Side-chain requirements of a nanobody designed against a staphylococcal EIIB domain

A lysine near the C-terminus of the target offered a binder two kinds of chemistry: a charged tip and a long aliphatic stem. It lay in a helix of the PTS EIIB type-3 domain of the lactose-specific EIICB component from Staphylococcus epidermidis.

Target sequence: QTNVLVLCAGGGTSGLLANALNKAAEEYEVPVKAAAGGYGAHMDIMKDYQLIILAPQVASNFEDIKQDTDRLGIKLAKTEGAQYIKLTRDGEAALEFVKQQFNN

Starting nanobody (VHH), 119 residues: EVQLVESGGGLVQPGGSLRLSCAASGFSFSLSYMSWVRQAPGKGLEWVATIGFLDSDKDYVDSVKGRFTISRDNAKKSLYLQMNSLRAEDTAVYYCAKTHYSTGEIESRGQGTLVTVSS

All structures and binding changes were predicted by computation, and none was confirmed by measurement. Each variant was made from, and compared with, the best design so far, termed the template. Numbering is sequential along each chain and follows no antibody scheme.

(1) The binder with F53L, in CDR2, was predicted to underperform the starting template. Neither could be placed reliably on the target, so no contact explained the difference.

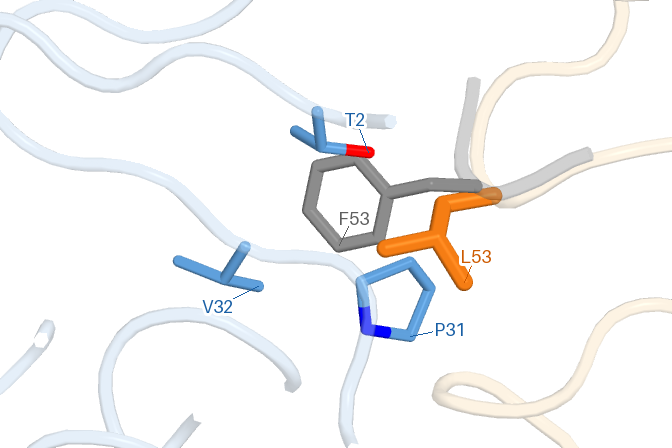
F53L near target T2, P31 and V32, with the old binder laid onto the new pose, the old side chain gray, the new orange and target residues blue. Each close-up shows one of several predicted models, with close polar atoms joined by dashes; the text follows the consensus of the predictions, so the two can differ.

(2) S30N/Y101H, in CDR1 and CDR3, seemed to enhance predicted affinity and became the template. A credible complex emerged, with N30 resting against target E96 and hydrogen-bonding through its backbone to target K99. H101 lay against target E29 and bonded to its backbone. This variant alone could not apportion the credit.

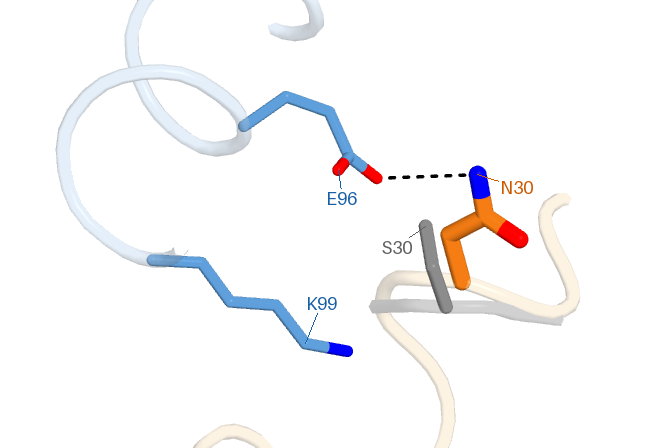
S30N beside target E96 and K99.

(3) With F53Y/H100N, the binder was expected to bind about equally well, and the template was kept. Y53 preserved the ring's packing against target V30, P31, V32 and K99, adding hydrogen bonds to the backbone of target L95 and K99. In CDR3, N100 bonded to target E29 as histidine had, but binder H101 lost its hydrogen bond. Gains and losses may have cancelled.

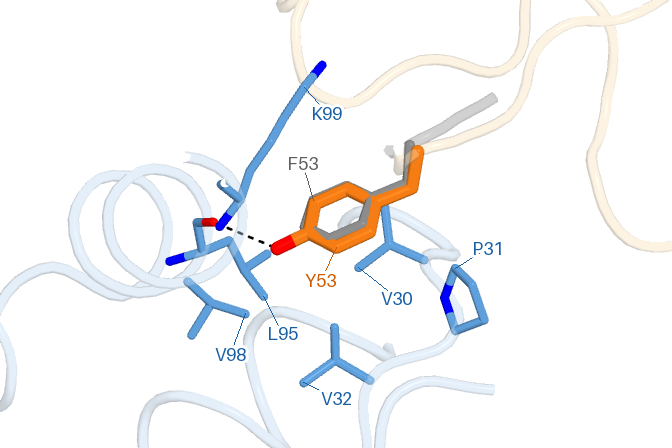
F53Y among target V30, P31, V32, L95, V98 and K99.

(4) Variant S28D/L31G, in CDR1, had far lower computed affinity than the template and no dependable binding mode. S28 had hydrogen-bonded to target E92, while L31 had nestled against target Y28, E92 and L95. Charge repulsion from aspartate, the loss of leucine's nonpolar bulk, or both could have been responsible.

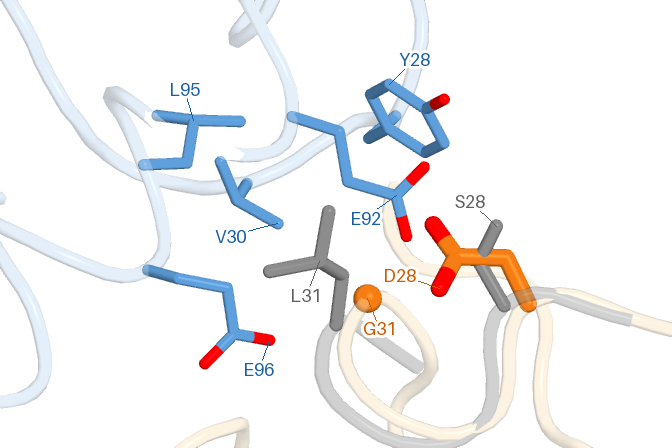
S28D/L31G laid onto the earlier pose, near target Y28, E92, L95 and E96.

(5) The modelled grip of the S28I/N30K/Y33W variant loosened greatly, and its placement became uncertain. Isoleucine could not reproduce serine's hydrogen bond to target E92, and larger residues replaced N30 against target E96 and Y33 against target P31. Any of these CDR1 substitutions might have disturbed the fit.

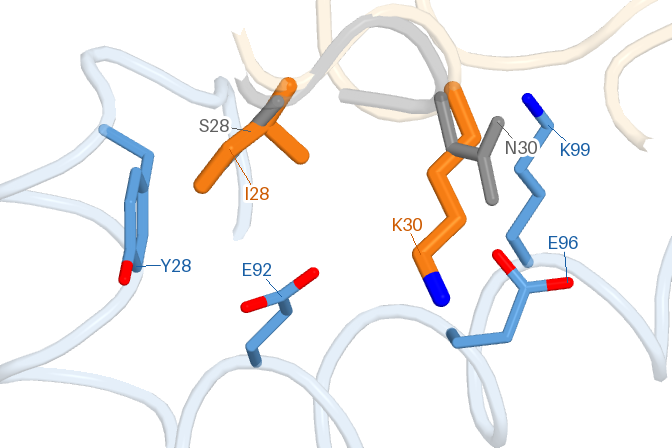
S28I/N30K near target Y28, E92, E96 and K99.

(6) The binder with L31N/L54I was predicted to fall far short of the template and lacked a reliable pose. A polar amide probably suited the surface around target L95 poorly, although reshaping the CDR2 leucine that had met target F102 may also have contributed.

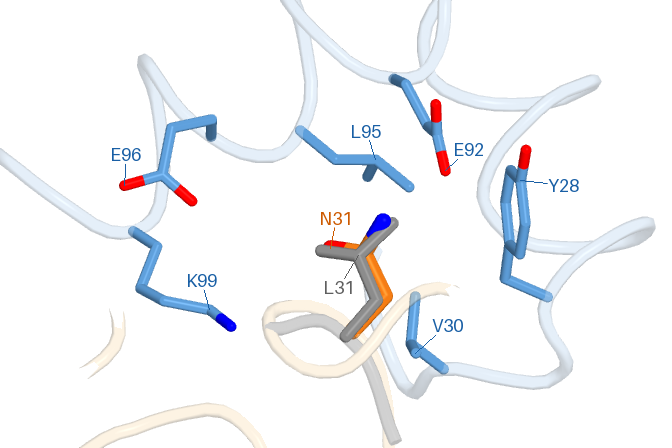
L31N near target Y28, V30, E92 and L95.

(7) The reversion H101Y seemed to diminish predicted affinity. Histidine had touched target E29 and bonded to its backbone, whereas tyrosine left the complex unresolved. This suggested that histidine mattered in this template and that S30N alone was insufficient to settle the pose.

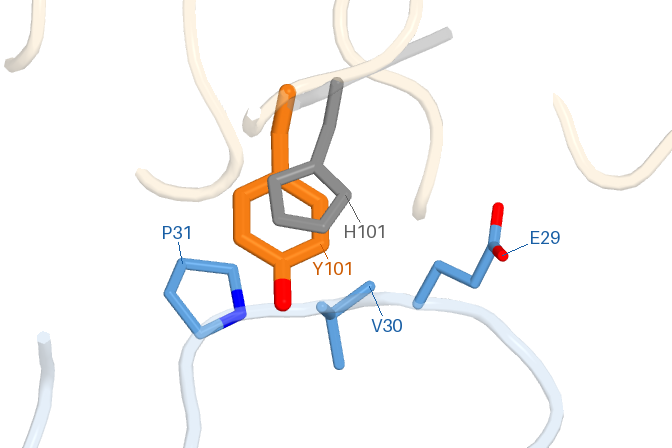
H101Y beside target E29, V30 and P31.

(8) With N30W/F53V, the binder was expected to bind far worse, and no convincing complex formed. Valine probably could not cover the surface that F53 had occupied between target V30 and K99, while tryptophan may have fitted poorly beside target E96.

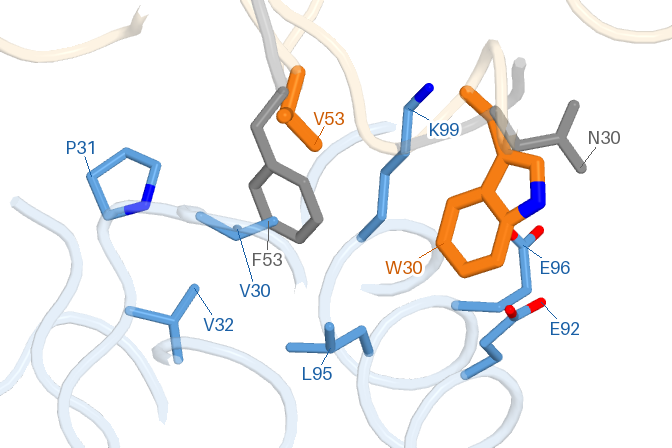
N30W/F53V near target V30, P31, V32, E96 and K99.

(9) Variant L31Y had far lower computed affinity than the template. Leucine's packing against target Y28, E92 and L95 gave way to an uncertain pose. The space apparently suited a medium aliphatic side chain, consistent with the earlier variants containing glycine or asparagine there.

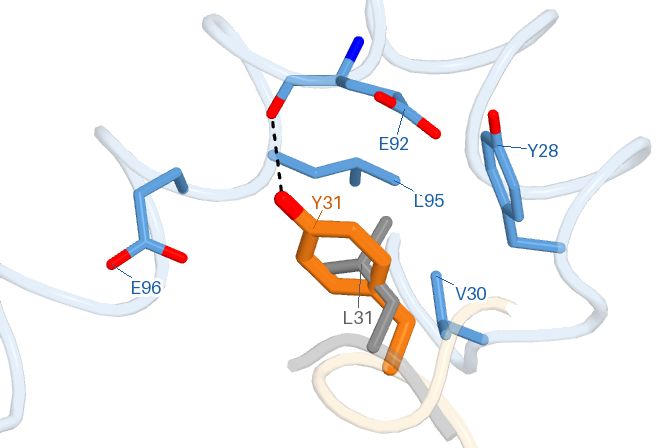
L31Y among target Y28, V30, E92, L95 and E96.

(10) The modelled grip of the S28R/F53L variant loosened sharply, leaving no trustworthy pose. Arginine might have complemented target E92 but was perhaps too long to replace serine there. Leucine also removed the aromatic ring from beside target P31 and K99, a substitution already unfavorable in the starting design.

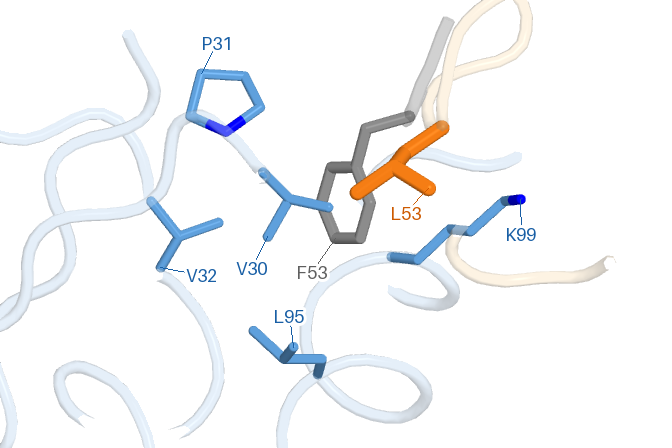
F53L laid onto the earlier pose, near target V30, P31, V32, L95 and K99.

(11) The binder with F53Q/D55T/H100K was predicted to underperform the template by a wide margin and could not be positioned with confidence. Losing the F53 ring was a plausible cause. However, H100 had hydrogen-bonded to target E29 and D55 had grazed target K99 and N103, so the effects were inseparable.

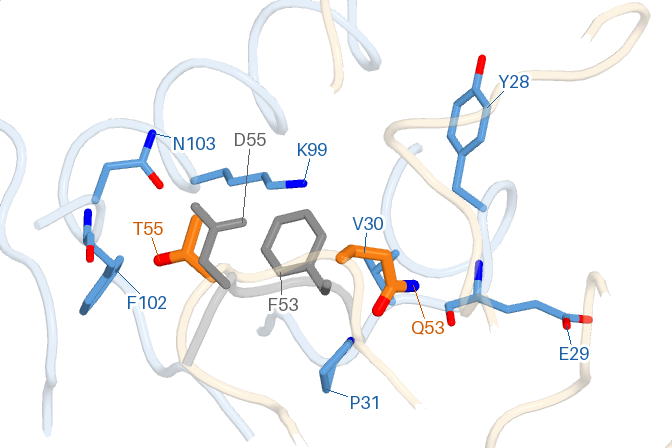
F53Q/D55T laid onto the earlier pose, near target V30, P31, K99, F102 and N103.

(12) E107R, in CDR3, seemed to enhance predicted affinity and was carried forward. Glutamate had placed a negative charge near target E29, whereas arginine formed a salt bridge with it. Binder H100 and H101 lost their hydrogen bonds to that residue, while F53 gained contact with target V98 and H101 with target P31. Turning repulsion into attraction probably outweighed the losses.

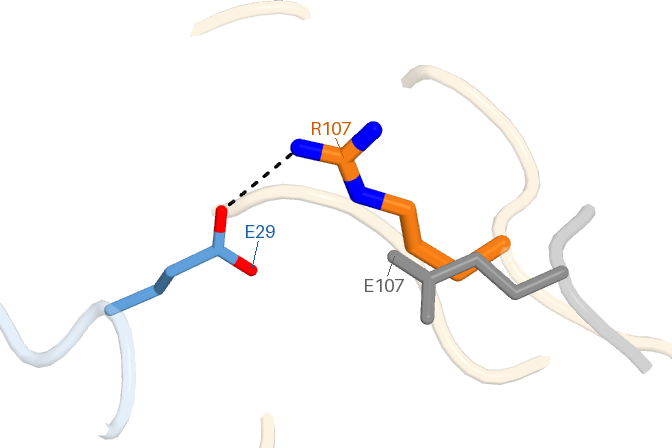
E107R beside target E29.

(13) When H101Y was made in this new template, the binder was expected to bind about equally well, and histidine was retained. Both rings lay against target E29 and P31, and tyrosine also reached target V30. With its hydrogen bond already gone, histidine had presumably lost its earlier advantage.

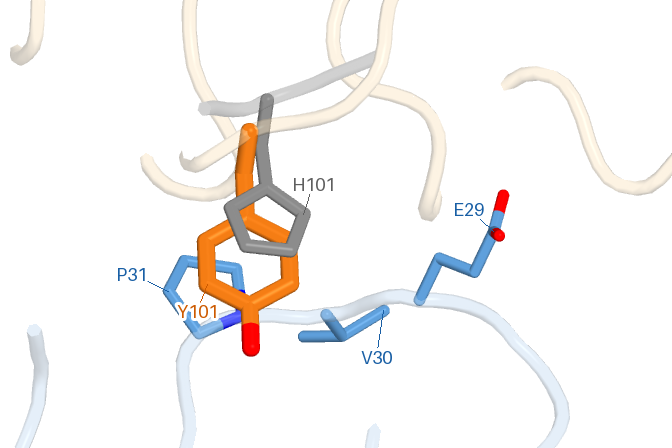
H101Y with target E29, V30 and P31.

(14) Variant N30Y/H101Y had higher computed affinity and became the template. Y30 gave up asparagine's side-chain hydrogen bonds to target E96 and K99, but kept the packing and backbone bond and added a hydrogen bond to target N103. Y101 met the same residues as histidine. Since H101Y alone had been neutral, the gain probably came from the longer reach of Y30.

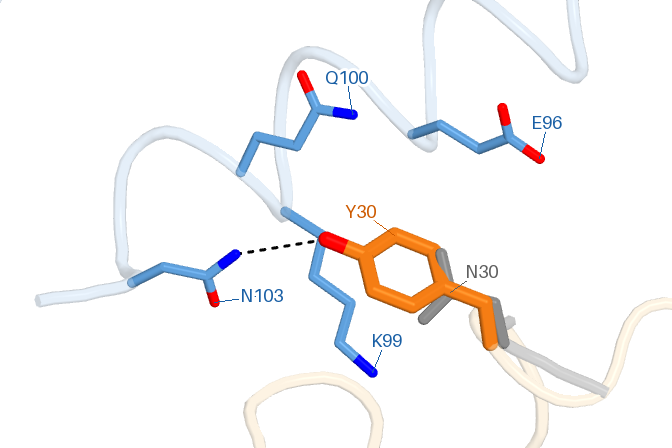
N30Y beside target E96, K99, Q100 and N103.

(15) The modelled grip of the S28N variant tightened, and the substitution was adopted. Serine had touched target Y28 and hydrogen-bonded to target E92. Asparagine relinquished the former contact but bonded to both E92 and E96, its amide apparently spanning these glutamates on successive turns of the target helix.

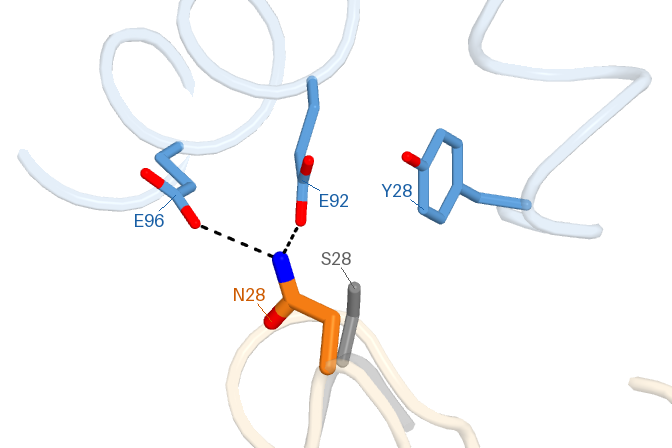
S28N near target Y28, E92 and E96.

(16) The binder with Y33T/K58I/S102T, one substitution in each CDR, was predicted to outbind the template and replaced it. None of these positions contacted the target consistently in either design, and binder L31 lost contact with target Y28. The contacts did not explain the gain.

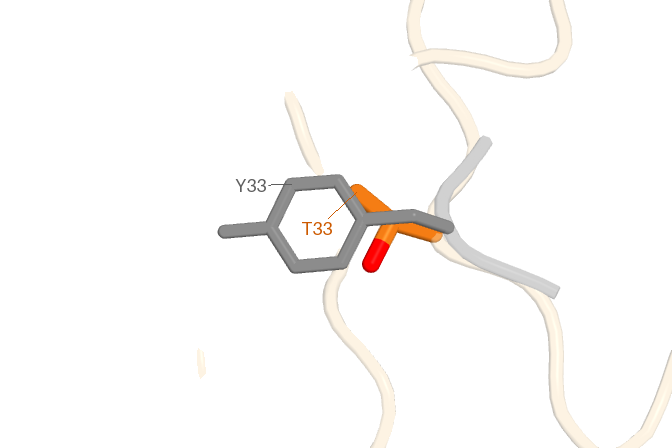
Y33T, with no target residue close enough to be drawn.

(17) N28T/H100S seemed to diminish predicted affinity greatly. T28 only brushed target Y28 and E92, forfeiting the bonds to both glutamates, and S100 scarcely reached target E29. Binder Y30 also exchanged its hydrogen bond to target N103 for one to target E92. Both replacements may have been too short.

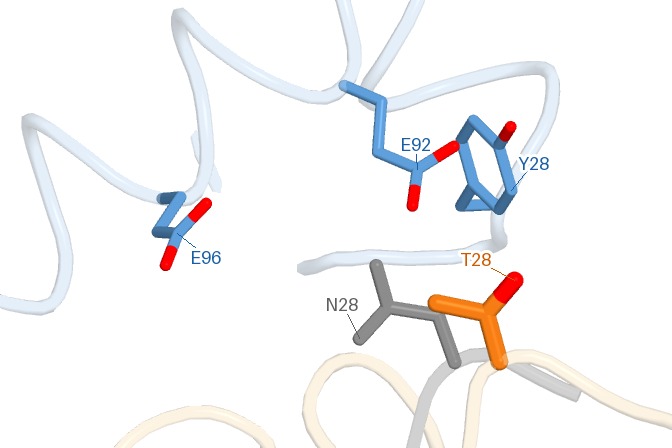
N28T near target Y28, E92 and E96.

(18) With Y30R/Y101L, the binder was expected to bind far worse. R30 gained a salt bridge to target E96 and a bond to the backbone of target N104, but lost tyrosine's bonds to target Q100 and N103. L101 stayed against target V30 and P31 but no longer met E29. The new contacts apparently could not compensate for removing one or both rings.

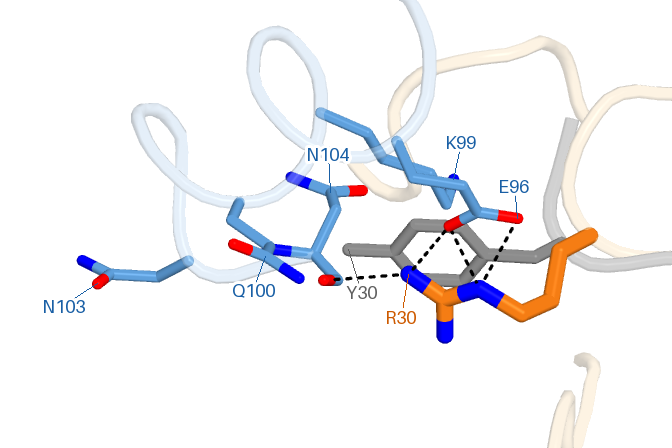
Y30R among target E96, K99, Q100, N103 and N104.

(19) Variant L54N/H100Y had far lower computed affinity than the template. Leucine had sat against target F102, whereas asparagine made only glancing contact with it and target N104. Y100 still lay against target E29, but binder R107 lost its salt bridge there. Weaker nonpolar packing and the broken ion pair were both plausible causes.

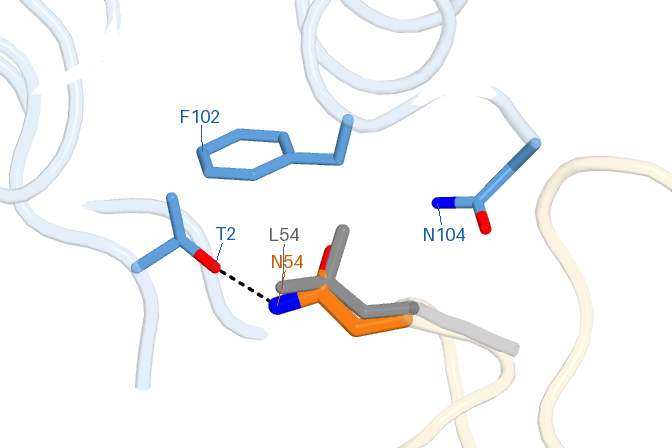
L54N near target T2, F102 and N104.

The best design was variant 16, which carried S28N/S30Y/Y33T/K58I/S102T/E107R relative to the start. It was predicted to bind far better than the starting nanobody, through a confidently modelled interface.

Final sequence: EVQLVESGGGLVQPGGSLRLSCAASGFNFYLSTMSWVRQAPGKGLEWVATIGFLDSDIDYVDSVKGRFTISRDNAKKSLYLQMNSLRAEDTAVYYCAKTHYTTGEIRSRGQGTLVTVSS

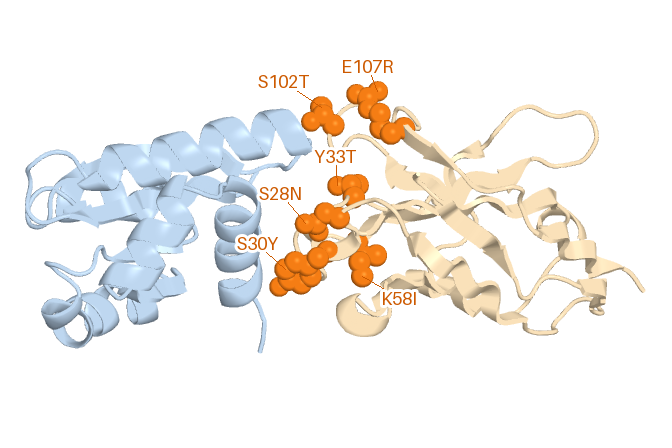
The final complex, with the target pale blue, the binder pale orange and side chains that differ from the start as orange spheres.

The predictions favored a binder that surrounded target K99, with Y30 and F53 packing against it and bonding to it through their backbones, and D55 supplying a salt bridge. Binder position 53 suited an aromatic ring that also covered target V30, P31 and V32, and position 30 suited a tyrosine reaching target N103. Leucines at binder positions 31 and 54 met target L95 and F102, respectively. The target's acidic residues favored hydrogen-bond donors and positive charge: binder N28 for E92 and E96, and binder R107, alongside the unchanged K98, for E29. The rings of binder H100 and Y101 also lay against that glutamate.

The predictions disfavored a negative charge near target E29, a bulky ring at binder position 31 and loss of the ring at position 53. Small or polar replacements for the two leucines, shorter side chains at binder positions 28 and 100, and joint removal of the tyrosines at 30 and 101 also appeared best avoided, although that evidence came largely from combined substitutions.